# Side-chain swaps in a minibinder against AF_1218

The target, the uncharacterized protein AF_1218 from Archaeoglobus fulgidus: MNGEVESRLRKYLERDKNGLRRELLRVLLEGKKFTTSEIHDILSRRGYSISPRGVSAMVGLISARLGILKTELGEKNRYYLKSEYADLVRKIVEEFE

The starting minibinder, 67 residues long: SPTDVLEDLIEDPSAGLTEEEGAIVAKLIFTLLRMEKKGESLTKEEVYNILAKKDGRAAELFKKRAQ

Predicted starting complex, target first:
Amino acid sequence: MNGEVESRLRKYLERDKNGLRRELLRVLLEGKKFTTSEIHDILSRRGYSISPRGVSAMVGLISARLGILKTELGEKNRYYLKSEYADLVRKIVEEFE
Amino acid sequence: SPTDVLEDLIEDPSAGLTEEEGAIVAKLIFTLLRMEKKGESLTKEEVYNILAKKDGRAAELFKKRAQ
């Protein structure tokens, strides 16, 4: 189970051409629950050029293909890393630094 | 895969997508993800044809990267 997630996570980061995928995962590693709007604001302030819709698409992809996110339902949905994958995500992100 | 190409377009600032083009690309990504969960997929040609019906420039940007 973790081996499959690890493999998918490595494949996801192998295609990270401009560091954007790594940085989105670093935001999620902060241990907070984020709306996609909040993630967009953080990435923009860190110098990444991506639209709000682009961020929504990326978060949806991470959730659907990697299965590492939980969603907290509300007026605006909030996303955060599943606790069981936080250490794995941190490990793999560090390998691509 | 055609989804990978669309991801590259939306993540790459040098692609120069307008807001409308980005919306079209994003919606198609979600459609393809829903299909993928059902064990379904589209070829690169089929994705190109869908884009071409909505926005010719988005379709050409996709085609260039899909090669």

The site is mostly helical, with basic residues (Arg15, Lys17, Arg21, Arg53, Arg65) alongside nonpolar ones (Gly54, Ala57, Met58, Leu61, Ala64). The binder meets it with a row of carboxylates on helix 1 and a largely hydrophobic face on helix 2. All structures here are predicted, and the rankings are computed from their interfaces rather than measured.

1. The first candidate carries p.Ile10Leu in helix 1, where isoleucine rests against target Gly54. It ranks about level with the start, which remains the running best. Leucine touches target Ala57 instead, and hydrophobic contacts elsewhere reshuffle, apparently an even trade.

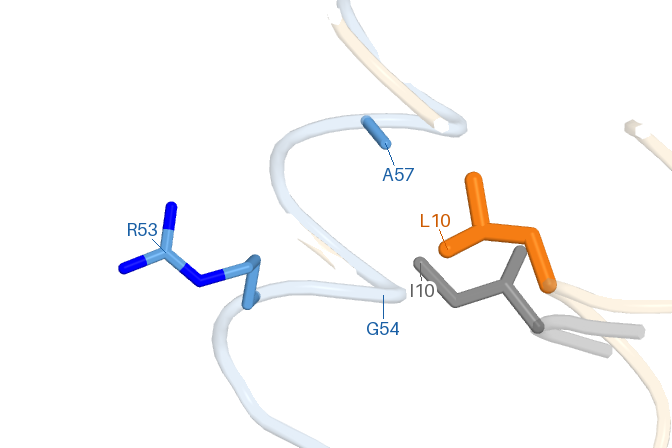
The p.Ile10Leu swap, with the old side chain gray, the new one orange, and target Arg53, Gly54 and Ala57 blue. In every panel, a dashed line is a polar contact in that particular model; the text goes by what most predictions agree on, which may be fewer bonds.

2. Next, p.Thr3Asp replaces a helix 1 threonine that only grazes target Arg65. The candidate ranks higher and becomes the running best. Asp3 forms a salt bridge with that arginine, and turning a marginal contact into a charge pair is the likely benefit.

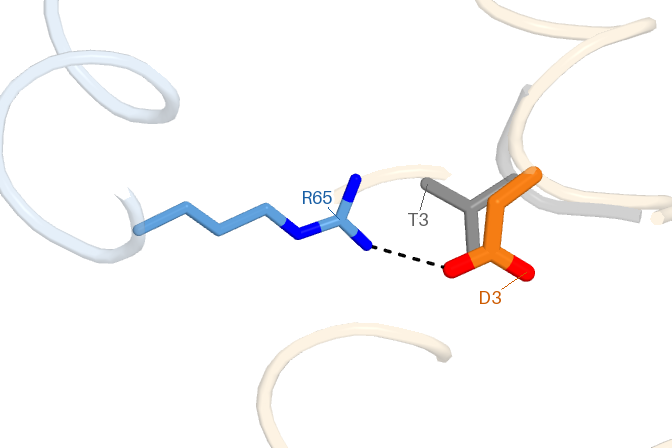
The p.Thr3Asp swap beside target Arg65.

3. This candidate combines p.Asp4Asn, p.Pro13Val and p.Ala23Gln. Asp4 pairs with target Arg15, the loop residue Pro13 touches target Ser49, and Ala23 in helix 2 meets target Arg53. It ranks far lower. The binder cannot be placed reliably, so there are no new contacts to read. Losing a charge or loosening the loop could be responsible, but the swaps cannot be separated.

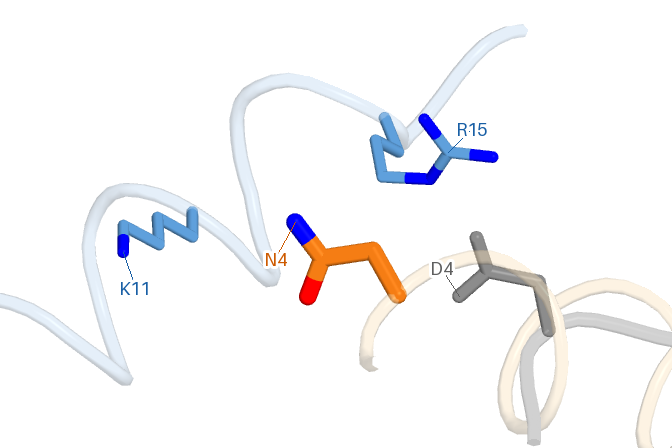
The p.Asp4Asn swap near target Lys11 and Arg15, with the old binder laid onto the new pose.

4. In helix 2, p.Ile29Tyr and p.Lys37Tyr replace an isoleucine lying against target Leu61 and a lysine brushing target Ala64. The result ranks far below the running best, with no dependable docking arrangement. Perhaps one or both rings are too bulky here.

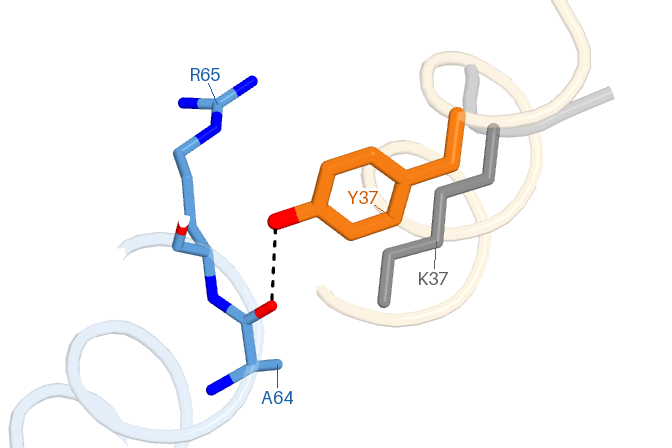
The p.Lys37Tyr swap near target Ala64 and Arg65, with the old binder superposed on the new pose.

5. Here p.Val5Ile alters a helix 1 position without steady target contact, and p.Gly22Gln a helix 2 glycine that scarcely reaches target Arg53. The pair ranks lower. Gln22 hydrogen-bonds to the backbone of target Ser51, but binder Pro13 and Ala23 lose their original contacts, and binder Lys27 comes close to the like-charged target Arg53. Those shifts may outweigh the new bond.

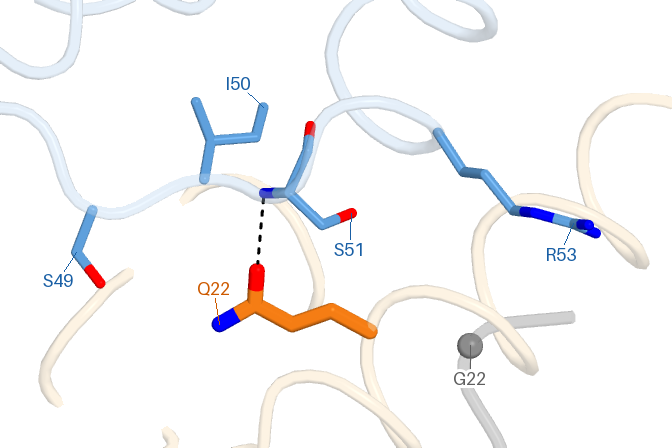
The p.Gly22Gln swap with target Ser49, Ile50, Ser51 and Arg53.

6. Both p.Glu19Asp and p.Ala26Glu lie in helix 2 facing target Arg53, which Glu19 holds in a salt bridge and Ala26 touches. Ranking slightly higher, this becomes the running best. Asp19 keeps the bridge, while Glu26 adds its own and leans on target Ala57. The added charge pair plausibly explains the small gain, though neither swap is tested alone.

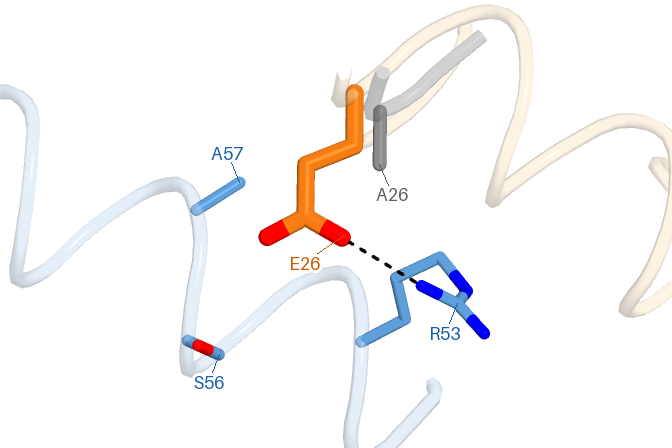
The p.Ala26Glu swap with target Arg53, Ser56 and Ala57.

7. Now p.Ile10Tyr comes with p.Glu36Gly. Ile10 at this stage sits against target Ala57, and Glu36 in helix 2 pairs with target Arg65. The candidate ranks far lower, and its placement is uncertain. Tyrosine may crowd a closely approached surface, while glycine removes a carboxylate and tends to weaken a helix. Either could suffice.

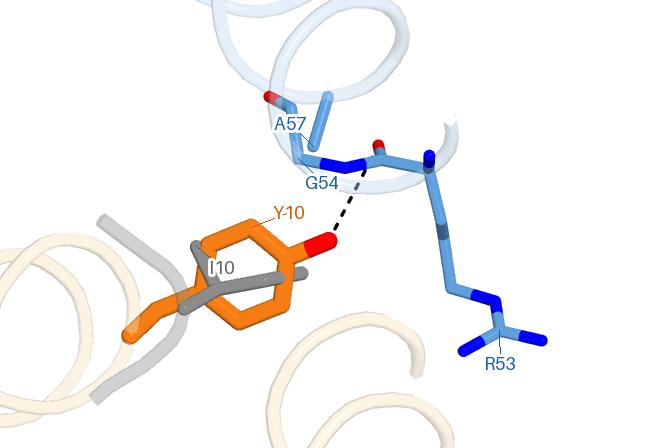
The p.Ile10Tyr swap with target Arg53, Gly54 and Ala57.

8. The swap p.Gly22Gln returns, this time with p.Lys44Phe. Gly22 still just skims target Arg53, and Lys44 in helix 3 has no consistent target contact. This combination ranks lower. Gln22 hydrogen-bonds to target Ser51 and lies along Arg53, but that arginine loses its contacts with binder Asp19 and Ala23. Glutamine, common to this candidate and candidate 5, is a reasonable suspect, though never isolated.

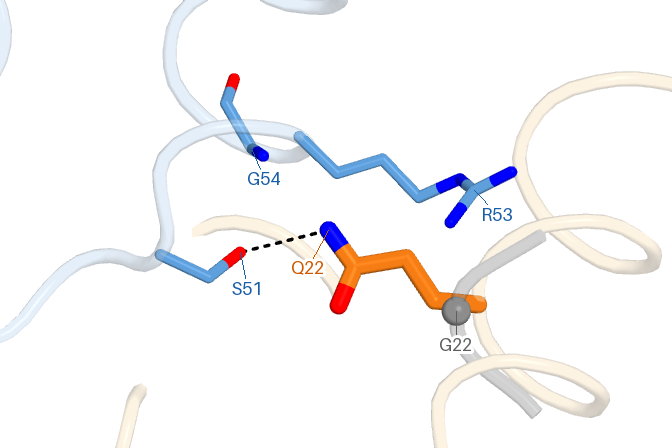
The p.Gly22Gln swap with target Ser51, Arg53 and Gly54.

9. The next swaps are p.Asp3Trp, p.Ile10Thr and p.Leu33Tyr. Asp3 bridges to target Arg65, Ile10 touches target Ala57, and Leu33 in helix 2 lightly brushes target Leu61, Ala64 and Arg65. Together they rank far lower. Both rings lie against Arg65, and Tyr33 hydrogen-bonds to the Ala64 backbone, but Thr10 hardly reaches the target. Salt bridges from binder positions 3, 19 and 26 disappear, probably costing more than the rings supply.

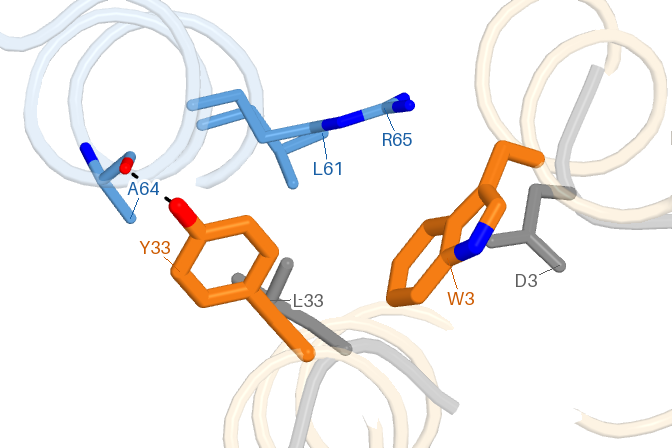
The p.Leu33Tyr and p.Asp3Trp swaps with target Leu61, Ala64 and Arg65.

10. This candidate joins p.Asp8Glu, p.Gly22Val and p.Ala23Lys. Asp8 in helix 1 pairs with target Arg15 and Lys17, while Gly22 grazes target Arg53 and Ala23 rests on it. It ranks far higher, and all three swaps carry forward. Glu8 keeps the same partners, Val22 and Lys23 lie against Arg53, and binder Asp4 gains a bridge to target Arg65. Binder Asp19 trades its bridge for simple contact with Arg53. Snugger packing around that arginine may explain the gain, but no single swap can claim it.

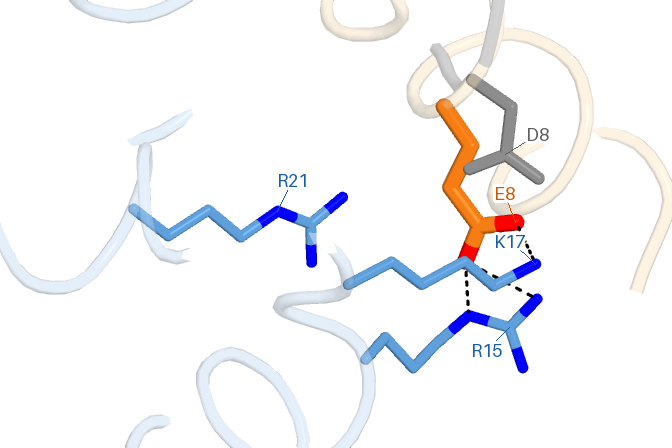
The p.Asp8Glu swap with target Arg15, Lys17 and Arg21.

11. A single swap, p.Glu7Tyr, replaces the helix 1 glutamate that bridges target Arg21 and Arg65 and touches Leu61. The design ranks far lower. Tyrosine contacts Leu61 and Arg65 but cannot make salt bridges, and binder Asp3 loses its own bridge to Arg65. Negative charge between these arginines seems to matter more than added surface.

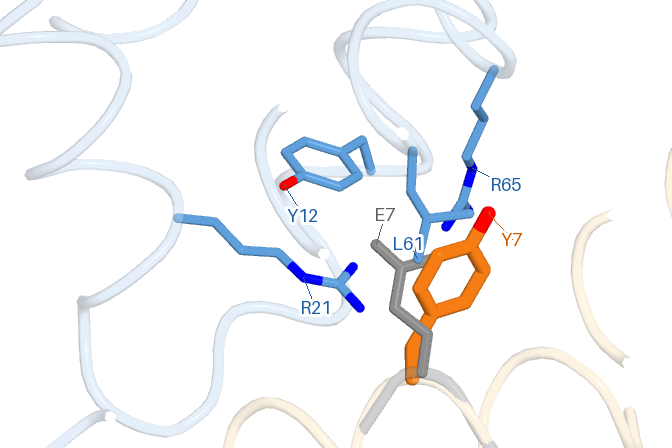
The p.Glu7Tyr swap with target Tyr12, Arg21, Leu61 and Arg65.

12. Here p.Glu8Asp restores the original residue opposite target Arg15 and Lys17, and p.Asp19Tyr replaces an aspartate resting on target Arg53. The pair ranks higher and takes over as the running best. Asp8 keeps those bridges and adds target Arg21, while Tyr19 lies against Arg53. Aromatic rings suit arginine's flat, charged end, so either swap could contribute.

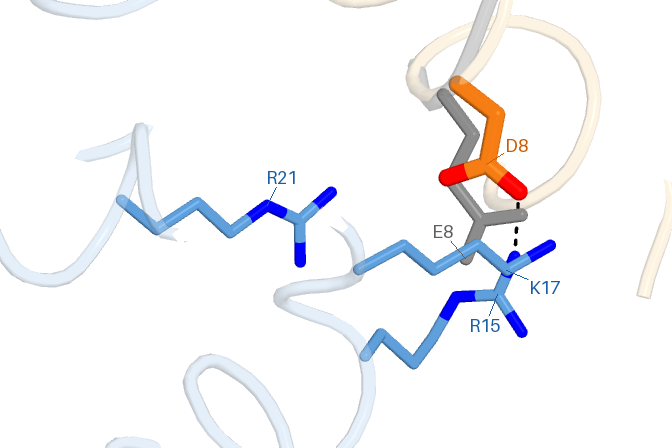
The p.Glu8Asp swap with target Arg15, Lys17 and Arg21.

13. In helix 2, p.Val22Glu and p.Phe30Leu change a valine touching target Arg53 and a phenylalanine covering target Leu61 and Ala64. This ranks far below the running best. Glu22 hydrogen-bonds to target Ser51 rather than pairing with Arg53, and Leu30 makes no lasting contact. Lost nonpolar packing at either position is a likely cause.

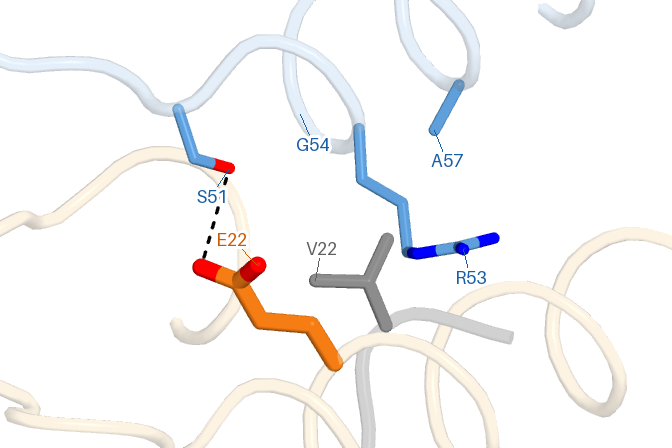
The p.Val22Glu swap with target Ser51, Arg53, Gly54 and Ala57.

14. The swaps p.Tyr19Glu and p.Val22Phe alter residues touching target Arg53, and p.Ile29Thr one touching target Leu61. The candidate ranks lower. Glu19 bridges to Arg53, Phe22 spreads across target Arg53, Gly54 and Ala57, and Thr29 still meets Leu61. However, binder Asp3, Asp4 and Asp8 all give up salt bridging to a target arginine, suggesting that changes on helix 2 disturb the seating of helix 1.

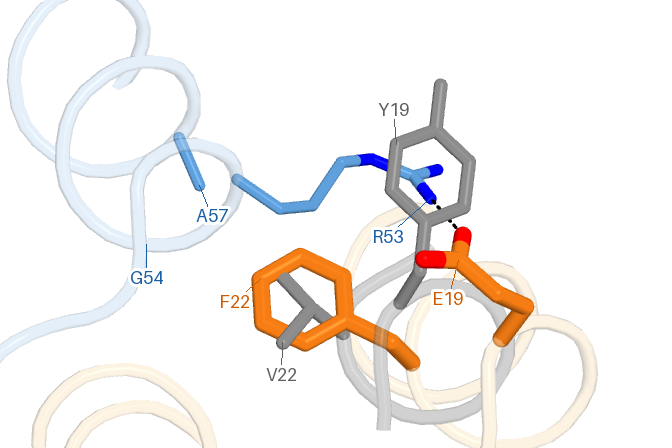
The p.Val22Phe and p.Tyr19Glu swaps with target Arg53, Gly54 and Ala57.

15. On its own, p.Tyr19Asp removes the ring lying against target Arg53. It ranks lower than the running best. Aspartate touches the arginine without forming a salt bridge, and binder Asp8 loses its bridge to target Arg21. This isolates a benefit of Tyr19, perhaps from broader contact with Arg53 that also steadies the binder.

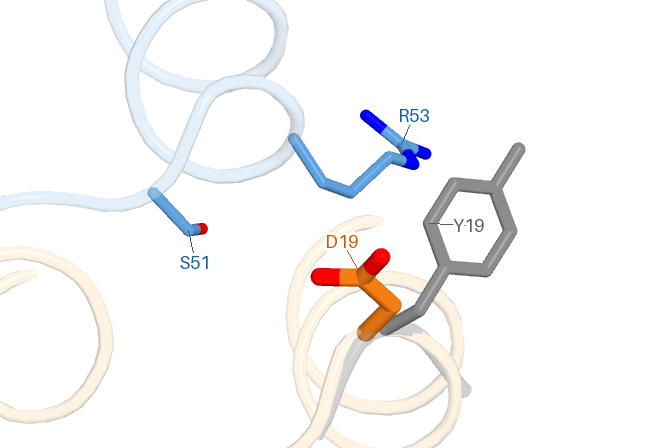
The p.Tyr19Asp swap with target Ser51 and Arg53.

The best design overall is candidate 12: SPDDVLEDLIEDPSAGLTYEEVKIVEKLIFTLLRMEKKGESLTKEEVYNILAKKDGRAAELFKKRAQ

It differs from the start by p.Thr3Asp, p.Glu19Tyr, p.Gly22Val, p.Ala23Lys and p.Ala26Glu. It ranks far higher than the start, and its interface is predicted with confidence.

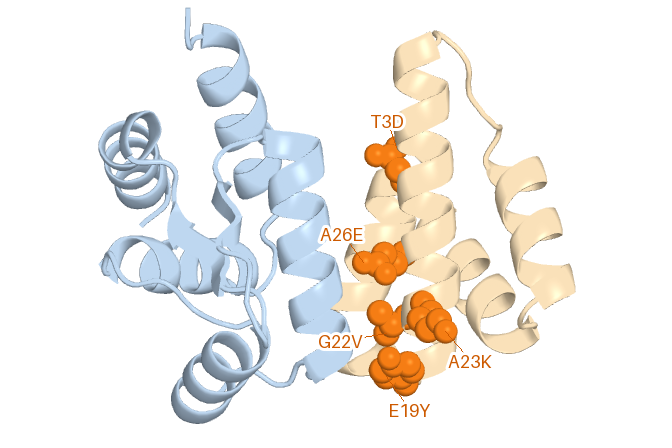
The final complex, target pale blue and binder pale orange, with side chains that differ from the start as orange spheres.

Against this target, the predictions favor an acidic helix 1, with binder Asp3, Asp4, Glu7, Asp8 and Glu11 facing target Arg15, Lys17, Arg21 and Arg65. Single swaps support the charges at positions 3 and 7 most directly. Around target Arg53 they favor packing as well as charge: an aromatic ring at binder position 19 and, on the evidence of combined swaps, valine at 22, lysine at 23 and a bridging glutamate at 26. The nonpolar surface suits isoleucine or leucine at binder position 10, with hydrophobic Ile29, Phe30 and Leu33 retained on helix 2.

The predictions disfavor trading the helix 1 carboxylates for neutral residues. More tentatively, since these swaps come in combinations, they argue against glutamine or glutamate at binder position 22, tyrosine at 10, 29 or 33, and a smaller side chain at 30.